# Substitutions in a minibinder against an archaeal Mut7-C RNase domain

The target is a Mut7-C RNase domain-containing protein from Archaea: MTEPRFLADEMLGSLARWLRIMGYDAEYARDMRDDDILRQAVDEERMLLTRDRELASRAGDRGILLQGDDAIGHLEAVVRRFDLTFDEERTRCALCNRQLVPMSVEEAAPRVPPRVLERHREFLTCPSCGRVYWKGTHWTGICGHVGEAVRRARTNSGPR

The starting design is an 85-residue minibinder: GLEELYKKLKEILNNFDELTEKQKKIIEKLVRKYIKSEREIRIFLKWFKSLLKIAKKEYEDPEEAGEFVAYEVVRYIDLFRLLNQ

A model of the two together, with the target as the first chain:
Amino acid sequence: MTEPRFLADEMLGSLARWLRIMGYDAEYARDMRDDDILRQAVDEERMLLTRDRELASRAGDRGILLQGDDAIGHLEAVVRRFDLTFDEERTRCALCNRQLVPMSVEEAAPRVPPRVLERHREFLTCPSCGRVYWKGTHWTGICGHVGEAVRRARTNSGPR
Amino acid sequence: GLEELYKKLKEILNNFDELTEKQKKIIEKLVRKYIKSEREIRIFLKWFKSLLKIAKKEYEDPEEAGEFVAYEVVRYIDLFRLLNQ
Repeated sequence: MTEPRFLADEMLGSLARWLRIMGYDAEYARDMRDDDILRQAVDEERMLLTRDRELASRAGDRGILLQGDDAIGHLEAVVRRFDLTFDEERTRCALCNRQLVPMSVEEAAPRVPPRVLERHREFLTCPSCGRVYWKGTHWTGICGHVGEAVRRARTNSGPR
Repeated sequence: GLEELYKKLKEILNNFDELTEKQKKIIEKLVRKYIKSEREIRIFLKWFKSLLKIAKKEYEDPEEAGEFVAYEVVRYIDLFRLLNQ
């Protein structure tokens, strides 16, 4: 069973970043012509996420048309459509889409306040941009938004 | 613009009697680094005030609570903005 991989068009960058938090491979197509977007979706075997009805139609079975302006609402729709799950151990860099790698406490020390080091021993970093991640209060807050999207997808899975 | 927002932040921080001047400068620097709008400053102040009251029960030194809480709040706001850009 192969999990879905995504390509988000220029209007859905936020959705791509939320999907990365959930642990899914999500590329973002900025400043690309429609033909190039369609080609990338096929070549990389990605589901195309778009708000553009014509582009979604041209993508055929790969095209997922999303409605509304709300990134969490878009995330809810994608979670519902693909039955996505959230595994915090699989989180990808929100900015770079790279898999995060372990970072030693010694490597983290110059990058986080000493009080964070006193309370946390597990750090991850993006090998591309260097952003540091740990499961502090800020992280719990972000996970709450993902949990809300997943909960809505499970309770609002169709017209009522 | 932004400089007026940071001046307003500084004035409001002066109303936190439990914070030293050194601590207020550290918090201002954190907010300047991570907070980018008036809306985000209001969110920061609301959560900082609320979470600081809770955190002071866990810390022996009020400066430790203030710095840690401020850092966690600015990191949340920064990450949430990044995700919703």

The binder initially engages the target mainly through its fourth helix. This helix runs from target P113, R115, V116 and R119, past the segment from target W134 to H145, to a largely hydrophobic patch around target W18, I21 and L95, bordered by target R17 and R131.

All structures and outcomes here are computed, and no statement about binding rests on an experiment. Each candidate is compared with its parent, the best design up to that point. Residues belong to the binder unless marked as the target's.

## 1. K7→E + E40→H

Neither K7, in helix 1, nor E40, in helix 3, holds a steady contact with the target. The candidate is predicted to stabilize the complex greatly and becomes the parent.

E7 stays off the interface, while H40 rests against target H145. Nearby, I43 also reaches target H145, and R39 meets target I72 and forms a salt bridge with target D70. Y59 and E64 lose contacts with target R119 and R115, respectively. Recruiting helix 3 as a second binding surface plausibly explains the gain, although neither substitution is tested alone.

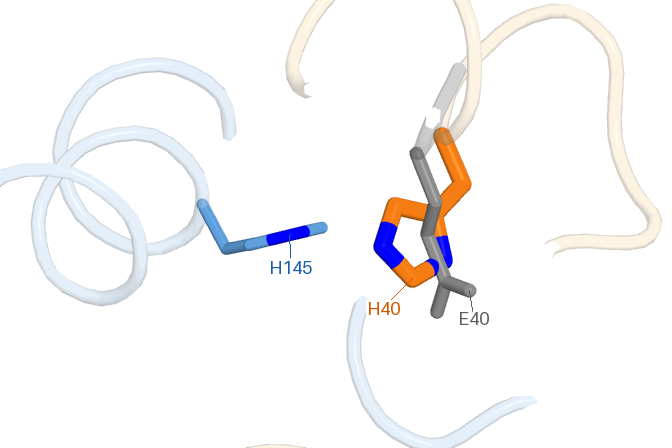
E40→H beside target H145, with the old binder laid onto the new pose, the old side chain in gray, the new one in orange and the target in blue. Each close-up shows one of several predicted models, with close polar atoms joined by dashes; the text goes by what most predictions agree on, which may be fewer bonds.

## 2. Y76→Q + L82→R

Both positions lie in helix 4. Y76 covers target H138, G141 and I142 and hydrogen-bonds to target H145, while L82 lies against target L95 and R131. In silico, the candidate underperforms its parent by a wide margin.

No reliable binding arrangement emerges, so any explanation is inferred from the parent. Glutamine lacks the broad ring of tyrosine, and arginine would bring a positive charge close to target R131. Either could be responsible.

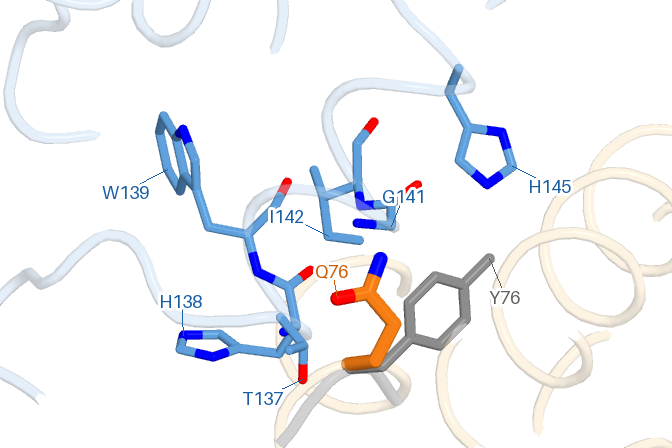
Y76→Q laid onto the parent's pose, near target H138, G141, I142 and H145.

## 3. L79→K + L82→K

L79, in helix 4, sits against target W139 and I142, and L82 against target L95 and R131. The pair of lysines is predicted to destabilize the complex severely.

Again the binder cannot be placed with confidence. Burying a charge against hydrophobic side chains is costly, and nearby target R131 would probably repel it as well.

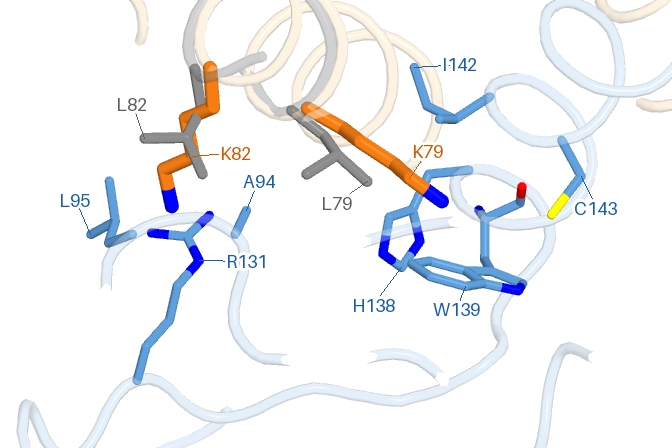
L79→K + L82→K laid onto the parent's pose, near target L95, R131, W139 and I142.

## 4. H40→F + Y76→M

H40 and Y76 both contact target H145, the tyrosine through a hydrogen bond, and Y76 also covers target H138, G141 and I142. This candidate scores far below the parent.

F40 still meets target H145, and M76 keeps the tyrosine's packing partners but loses the hydrogen bond. F80 comes away from target W18, I142 and H145. New salt bridges, from E64 to target R115 and D78 to target R131, evidently do not compensate. The region around target H145 may need more specific shape and polarity than these nonpolar replacements offer.

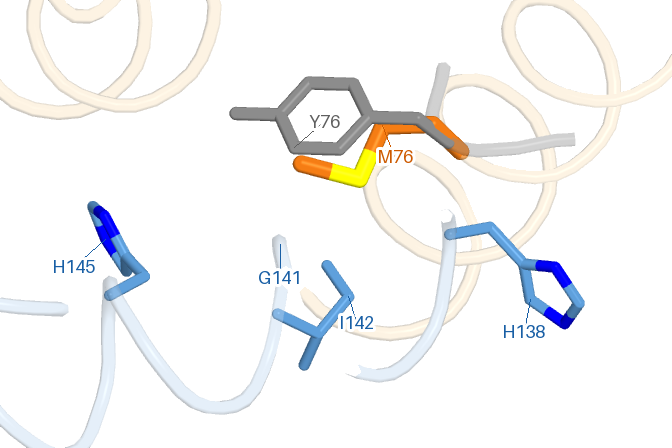
Y76→M with target H138, G141, I142 and H145.

## 5. K29→N

K29 lies in helix 2 and has no lasting contact with the target. The substitution is predicted to stabilize the complex and is carried forward.

N29 is equally uninvolved, and the only addition is a contact between H40 and target I72. The effect is presumably indirect, since the contacts do little to explain it.

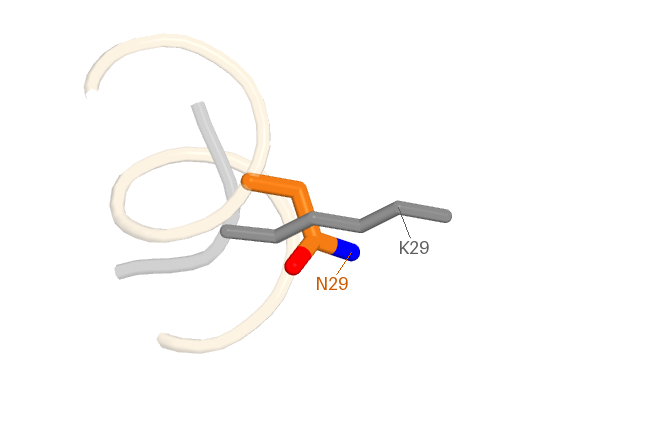
K29→N, with no target residue close enough to be drawn.

## 6. L82→E

In the current parent, L82 touches target A94, L95 and R131, and its backbone hydrogen-bonds to target R17. The glutamate candidate underperforms in silico and is set aside.

E82 keeps target L95 and the backbone bond and forms a salt bridge with target R131, but leaves target A94. L83 and N84 gain backbone hydrogen bonds, whereas H40, I43 and W47 lose contact with target I72, G144 and H138, respectively. In this background, looser packing along helix 3 may outweigh the complementary charge.

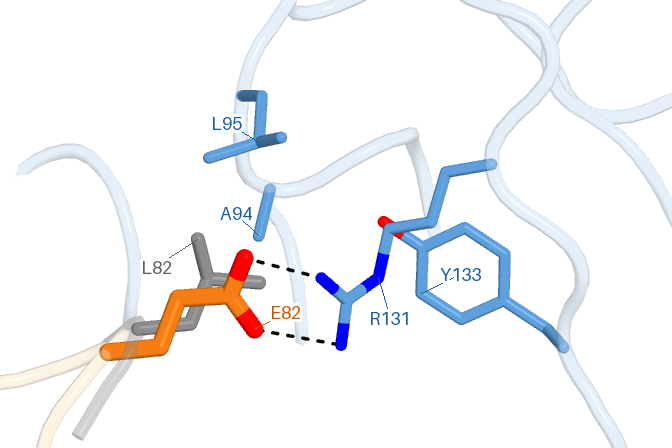
L82→E with target A94, L95, R131 and Y133.

## 7. R39→M + L83→F

R39, in helix 3, pairs with target D70 and touches target I72, though it lies near the like-charged target R152. L83, at the end of helix 4, nestles against target R17, W18 and I21, with a backbone hydrogen bond to target S14. The candidate scores below the parent.

M39 only grazes target E148 and R152. F83 keeps target W18 and I21 and reaches target A94 and I142, but loses its links to target S14 and R17. The ring may be too bulky to seat the helix end as leucine does, although the substitution at 39 could also contribute.

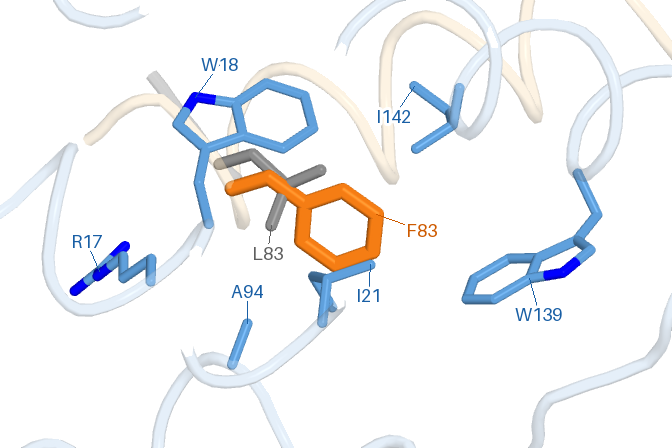
L83→F among target R17, W18, I21, A94 and I142.

## 8. L79→V + L82→Q

L79 contacts target W139 and I142, while the L82 side chain contacts target A94, L95 and R131. Predicted stability is essentially unchanged, and the parent stays.

V79 touches only target I142, and Q82 keeps only the backbone bond to target R17. L83 gains a backbone bond to that same arginine. Tolerance of this neutral pair suggests that the earlier lysines suffered more from their charge than from the loss of leucine packing.

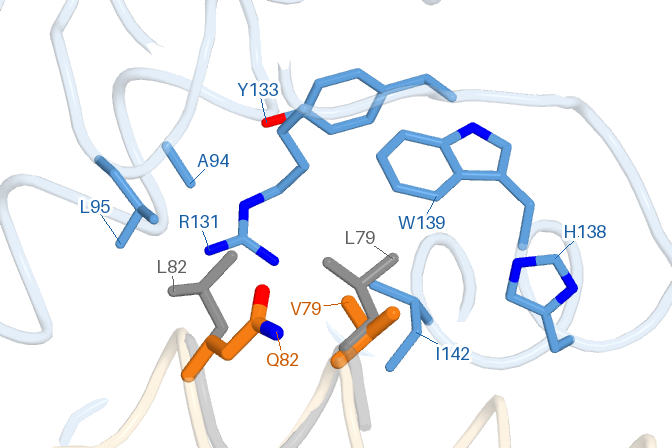
L79→V + L82→Q with target A94, L95, R131, W139 and I142.

## 9. S37→K + Y71→F + L79→M + L82→E

S37, in the loop before helix 3, makes no steady target contact. In helix 4, Y71 lies against target P113, R115 and V116, L79 against target W139 and I142, and L82 against target A94, L95 and R131. The candidate outperforms the parent in silico, and all four substitutions are carried forward.

K37 forms a salt bridge with target D69 and touches target D70. F71 and M79 keep their predecessors' partners, and E82 pairs with target R131. The backbone of residues 83 to 85 gains hydrogen bonds to target S14 and R17. Because L82→E alone was unfavorable, the gain probably comes from the other substitutions or from the combination. K37, facing an acidic loop, is a plausible but unproven contributor.

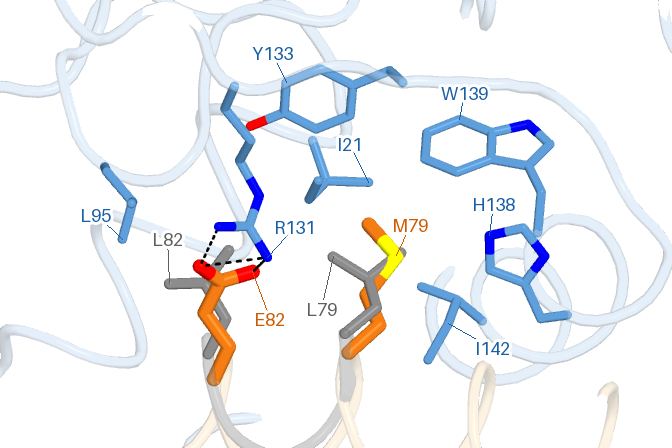
L79→M + L82→E with target L95, R131, W139 and I142.

## 10. F68→W

F68, in helix 4, leans on target R119. With tryptophan in its place, the design scores about level with the parent, which is retained.

W68 keeps that contact and reaches target T137, and Y59 gains a hydrogen bond to target R119. However, E72 loses its bond to the backbone of target H138, and R75 leaves target W134. These changes may simply cancel.

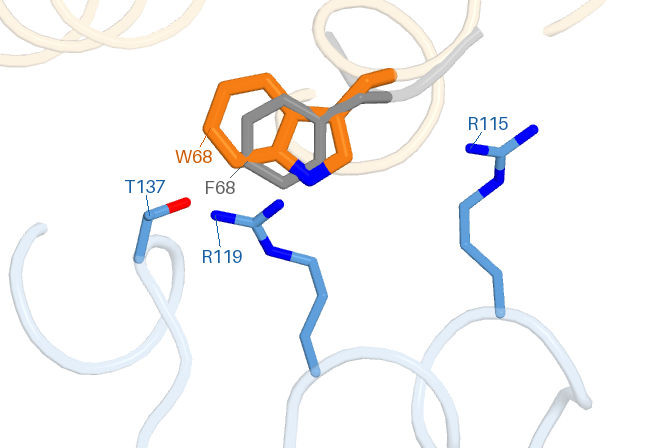
F68→W with target R115, R119 and T137.

## 11. K22→E + R39→N + E58→M + F71→E

K22, in helix 2, has no steady target contact. R39 and E58, in helix 3, form salt bridges with target D70 and R119, respectively, and F71 covers target P113, R115 and V116. The predicted complex is neither clearly stabilized nor destabilized, so the parent remains.

E22 stays off the interface, and N39 merely brushes target D70 and R152. M58 lies against target R119, while E71 gives up target P113 and V116 but pairs with target R115. These outer positions appear adaptable. Losing the R39 salt bridge may also be offset by relief of repulsion from target R152.

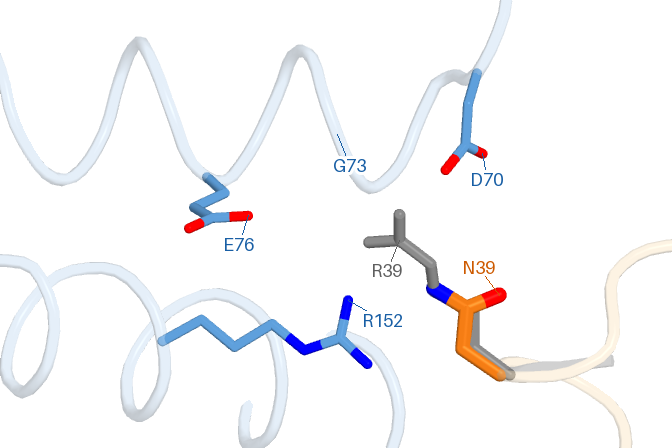
R39→N with target D70, G73, E76 and R152.

## 12. I43→L

I43, in helix 3, rests on target G144, H145 and E148. The leucine candidate performs much like the parent in silico and is not adopted.

L43 keeps target H145 and E148 but loses target G144, and Y59 gains a hydrogen bond to target R119. Either branched hydrophobic shape seems to suit this surface.

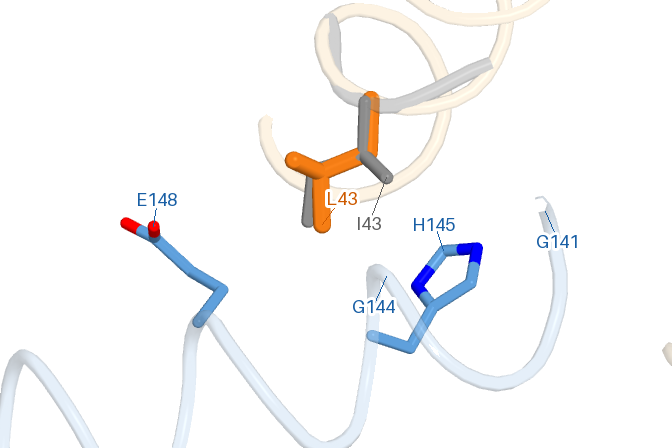
I43→L with target G141, G144, H145 and E148.

## 13. Y6→F + E58→Q + E82→H + L83→F

Y6, in helix 1, only skims target R115. E58 pairs with target R119, and E82 pairs with target R131 while touching target L95. L83 contacts target R17, W18 and I21 and makes backbone bonds to target S14 and R17. Together, the substitutions are predicted to destabilize the complex strongly.

F6 remains marginal, and both salt bridges disappear, with Q58 scarcely reaching target R119 and H82 resting on target R131. F83 touches only target I21 and A94, and backbone bonds from residues 83 to 85 are lost. As in candidate 7, phenylalanine may unseat the helix end, but its share of the loss cannot be separated.

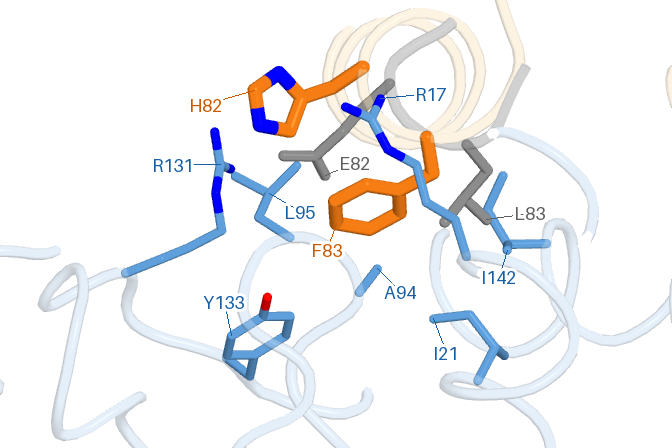
E82→H + L83→F with target R17, I21, A94, L95 and R131.

## 14. E67→P + F71→Q + E82→D + N84→T

All four positions lie in helix 4. E67 pairs with target R115, F71 covers target P113, R115 and V116, and E82 contacts target L95 and R131. N84 hydrogen-bonds to target W18 and, through its backbone, to target S14. The candidate scores below the parent and is dropped.

P67 and Q71 make no steady contacts. The shorter D82 keeps the salt bridge but not target L95, and T84 touches target W18 without either hydrogen bond. The binder's hold probably weakens at both ends of the helix, which proline may also distort.

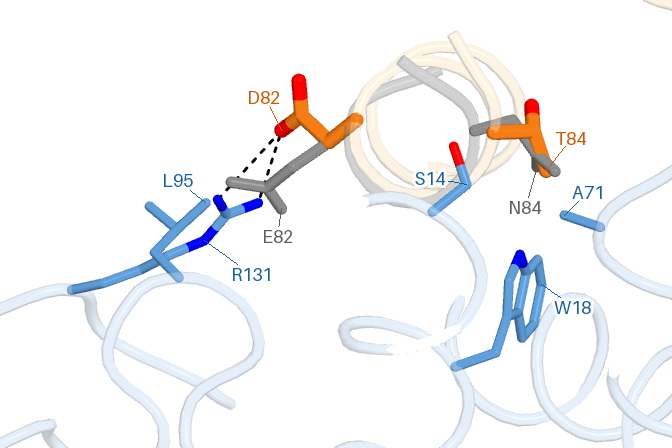
E82→D + N84→T with target S14, W18, L95 and R131.

## 15. I54→K + F80→W

I54, in helix 3, lightly touches target R119 and T137. F80, in helix 4, sits among target W18, I142 and H145. The candidate roughly ties with the parent in silico and does not replace it.

K54 contacts target T137 but approaches the like-charged target R119. W80 keeps the same partners as phenylalanine, suggesting room for a larger ring, though opposing effects could be hidden in the pair.

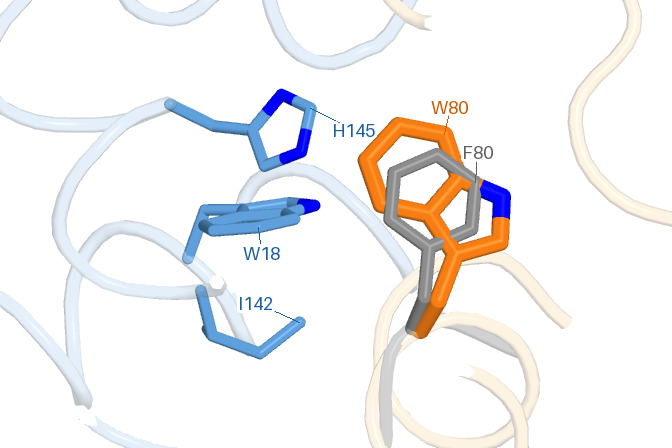
F80→W with target W18, I142 and H145.

## The final design and what the target favors

The best design is candidate 9, which carries K7→E + K29→N + S37→K + E40→H + Y71→F + L79→M + L82→E. It scores far above the starting design, and its interface is predicted with confidence.

Its sequence is: GLEELYEKLKEILNNFDELTEKQKKIIENLVRKYIKKERHIRIFLKWFKSLLKIAKKEYEDPEEAGEFVAFEVVRYIDMFRELNQ

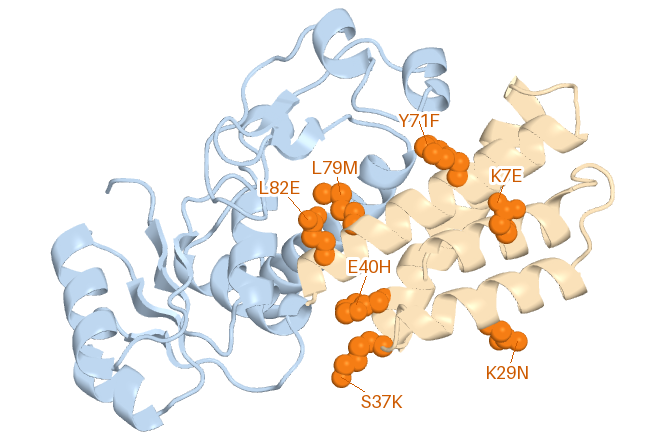
The final complex, with the target in pale blue, the binder in pale orange and side chains that differ from the start as orange spheres.

The predictions favor a largely hydrophobic core on helix 4, although much of the evidence comes from combined substitutions. They favor tyrosine at 76, which both covers the target helix and hydrogen-bonds to target H145. Position 79 suits an uncharged aliphatic residue against target W139 and I142, and position 80 an aromatic ring. Leucine at 83 fits against target W18 and I21 while leaving the binder's terminal backbone able to bond to target S14 and R17.

The best modelled complexes also engage helix 3, with histidine at 40 and isoleucine or leucine at 43 against target H145. Around this core, K37 faces target D69 and E82 faces target R131, though glutamate at 82 is not beneficial by itself. Positions 39, 58, 68 and 71 tolerate some variation, and an added salt bridge does not guarantee a predicted gain.

The changes to avoid are those that accompany predicted losses: replacing Y76, putting lysine at 79 or a positive charge at 82, enlarging L83 to phenylalanine, and stripping contacts from both ends of helix 4 at once.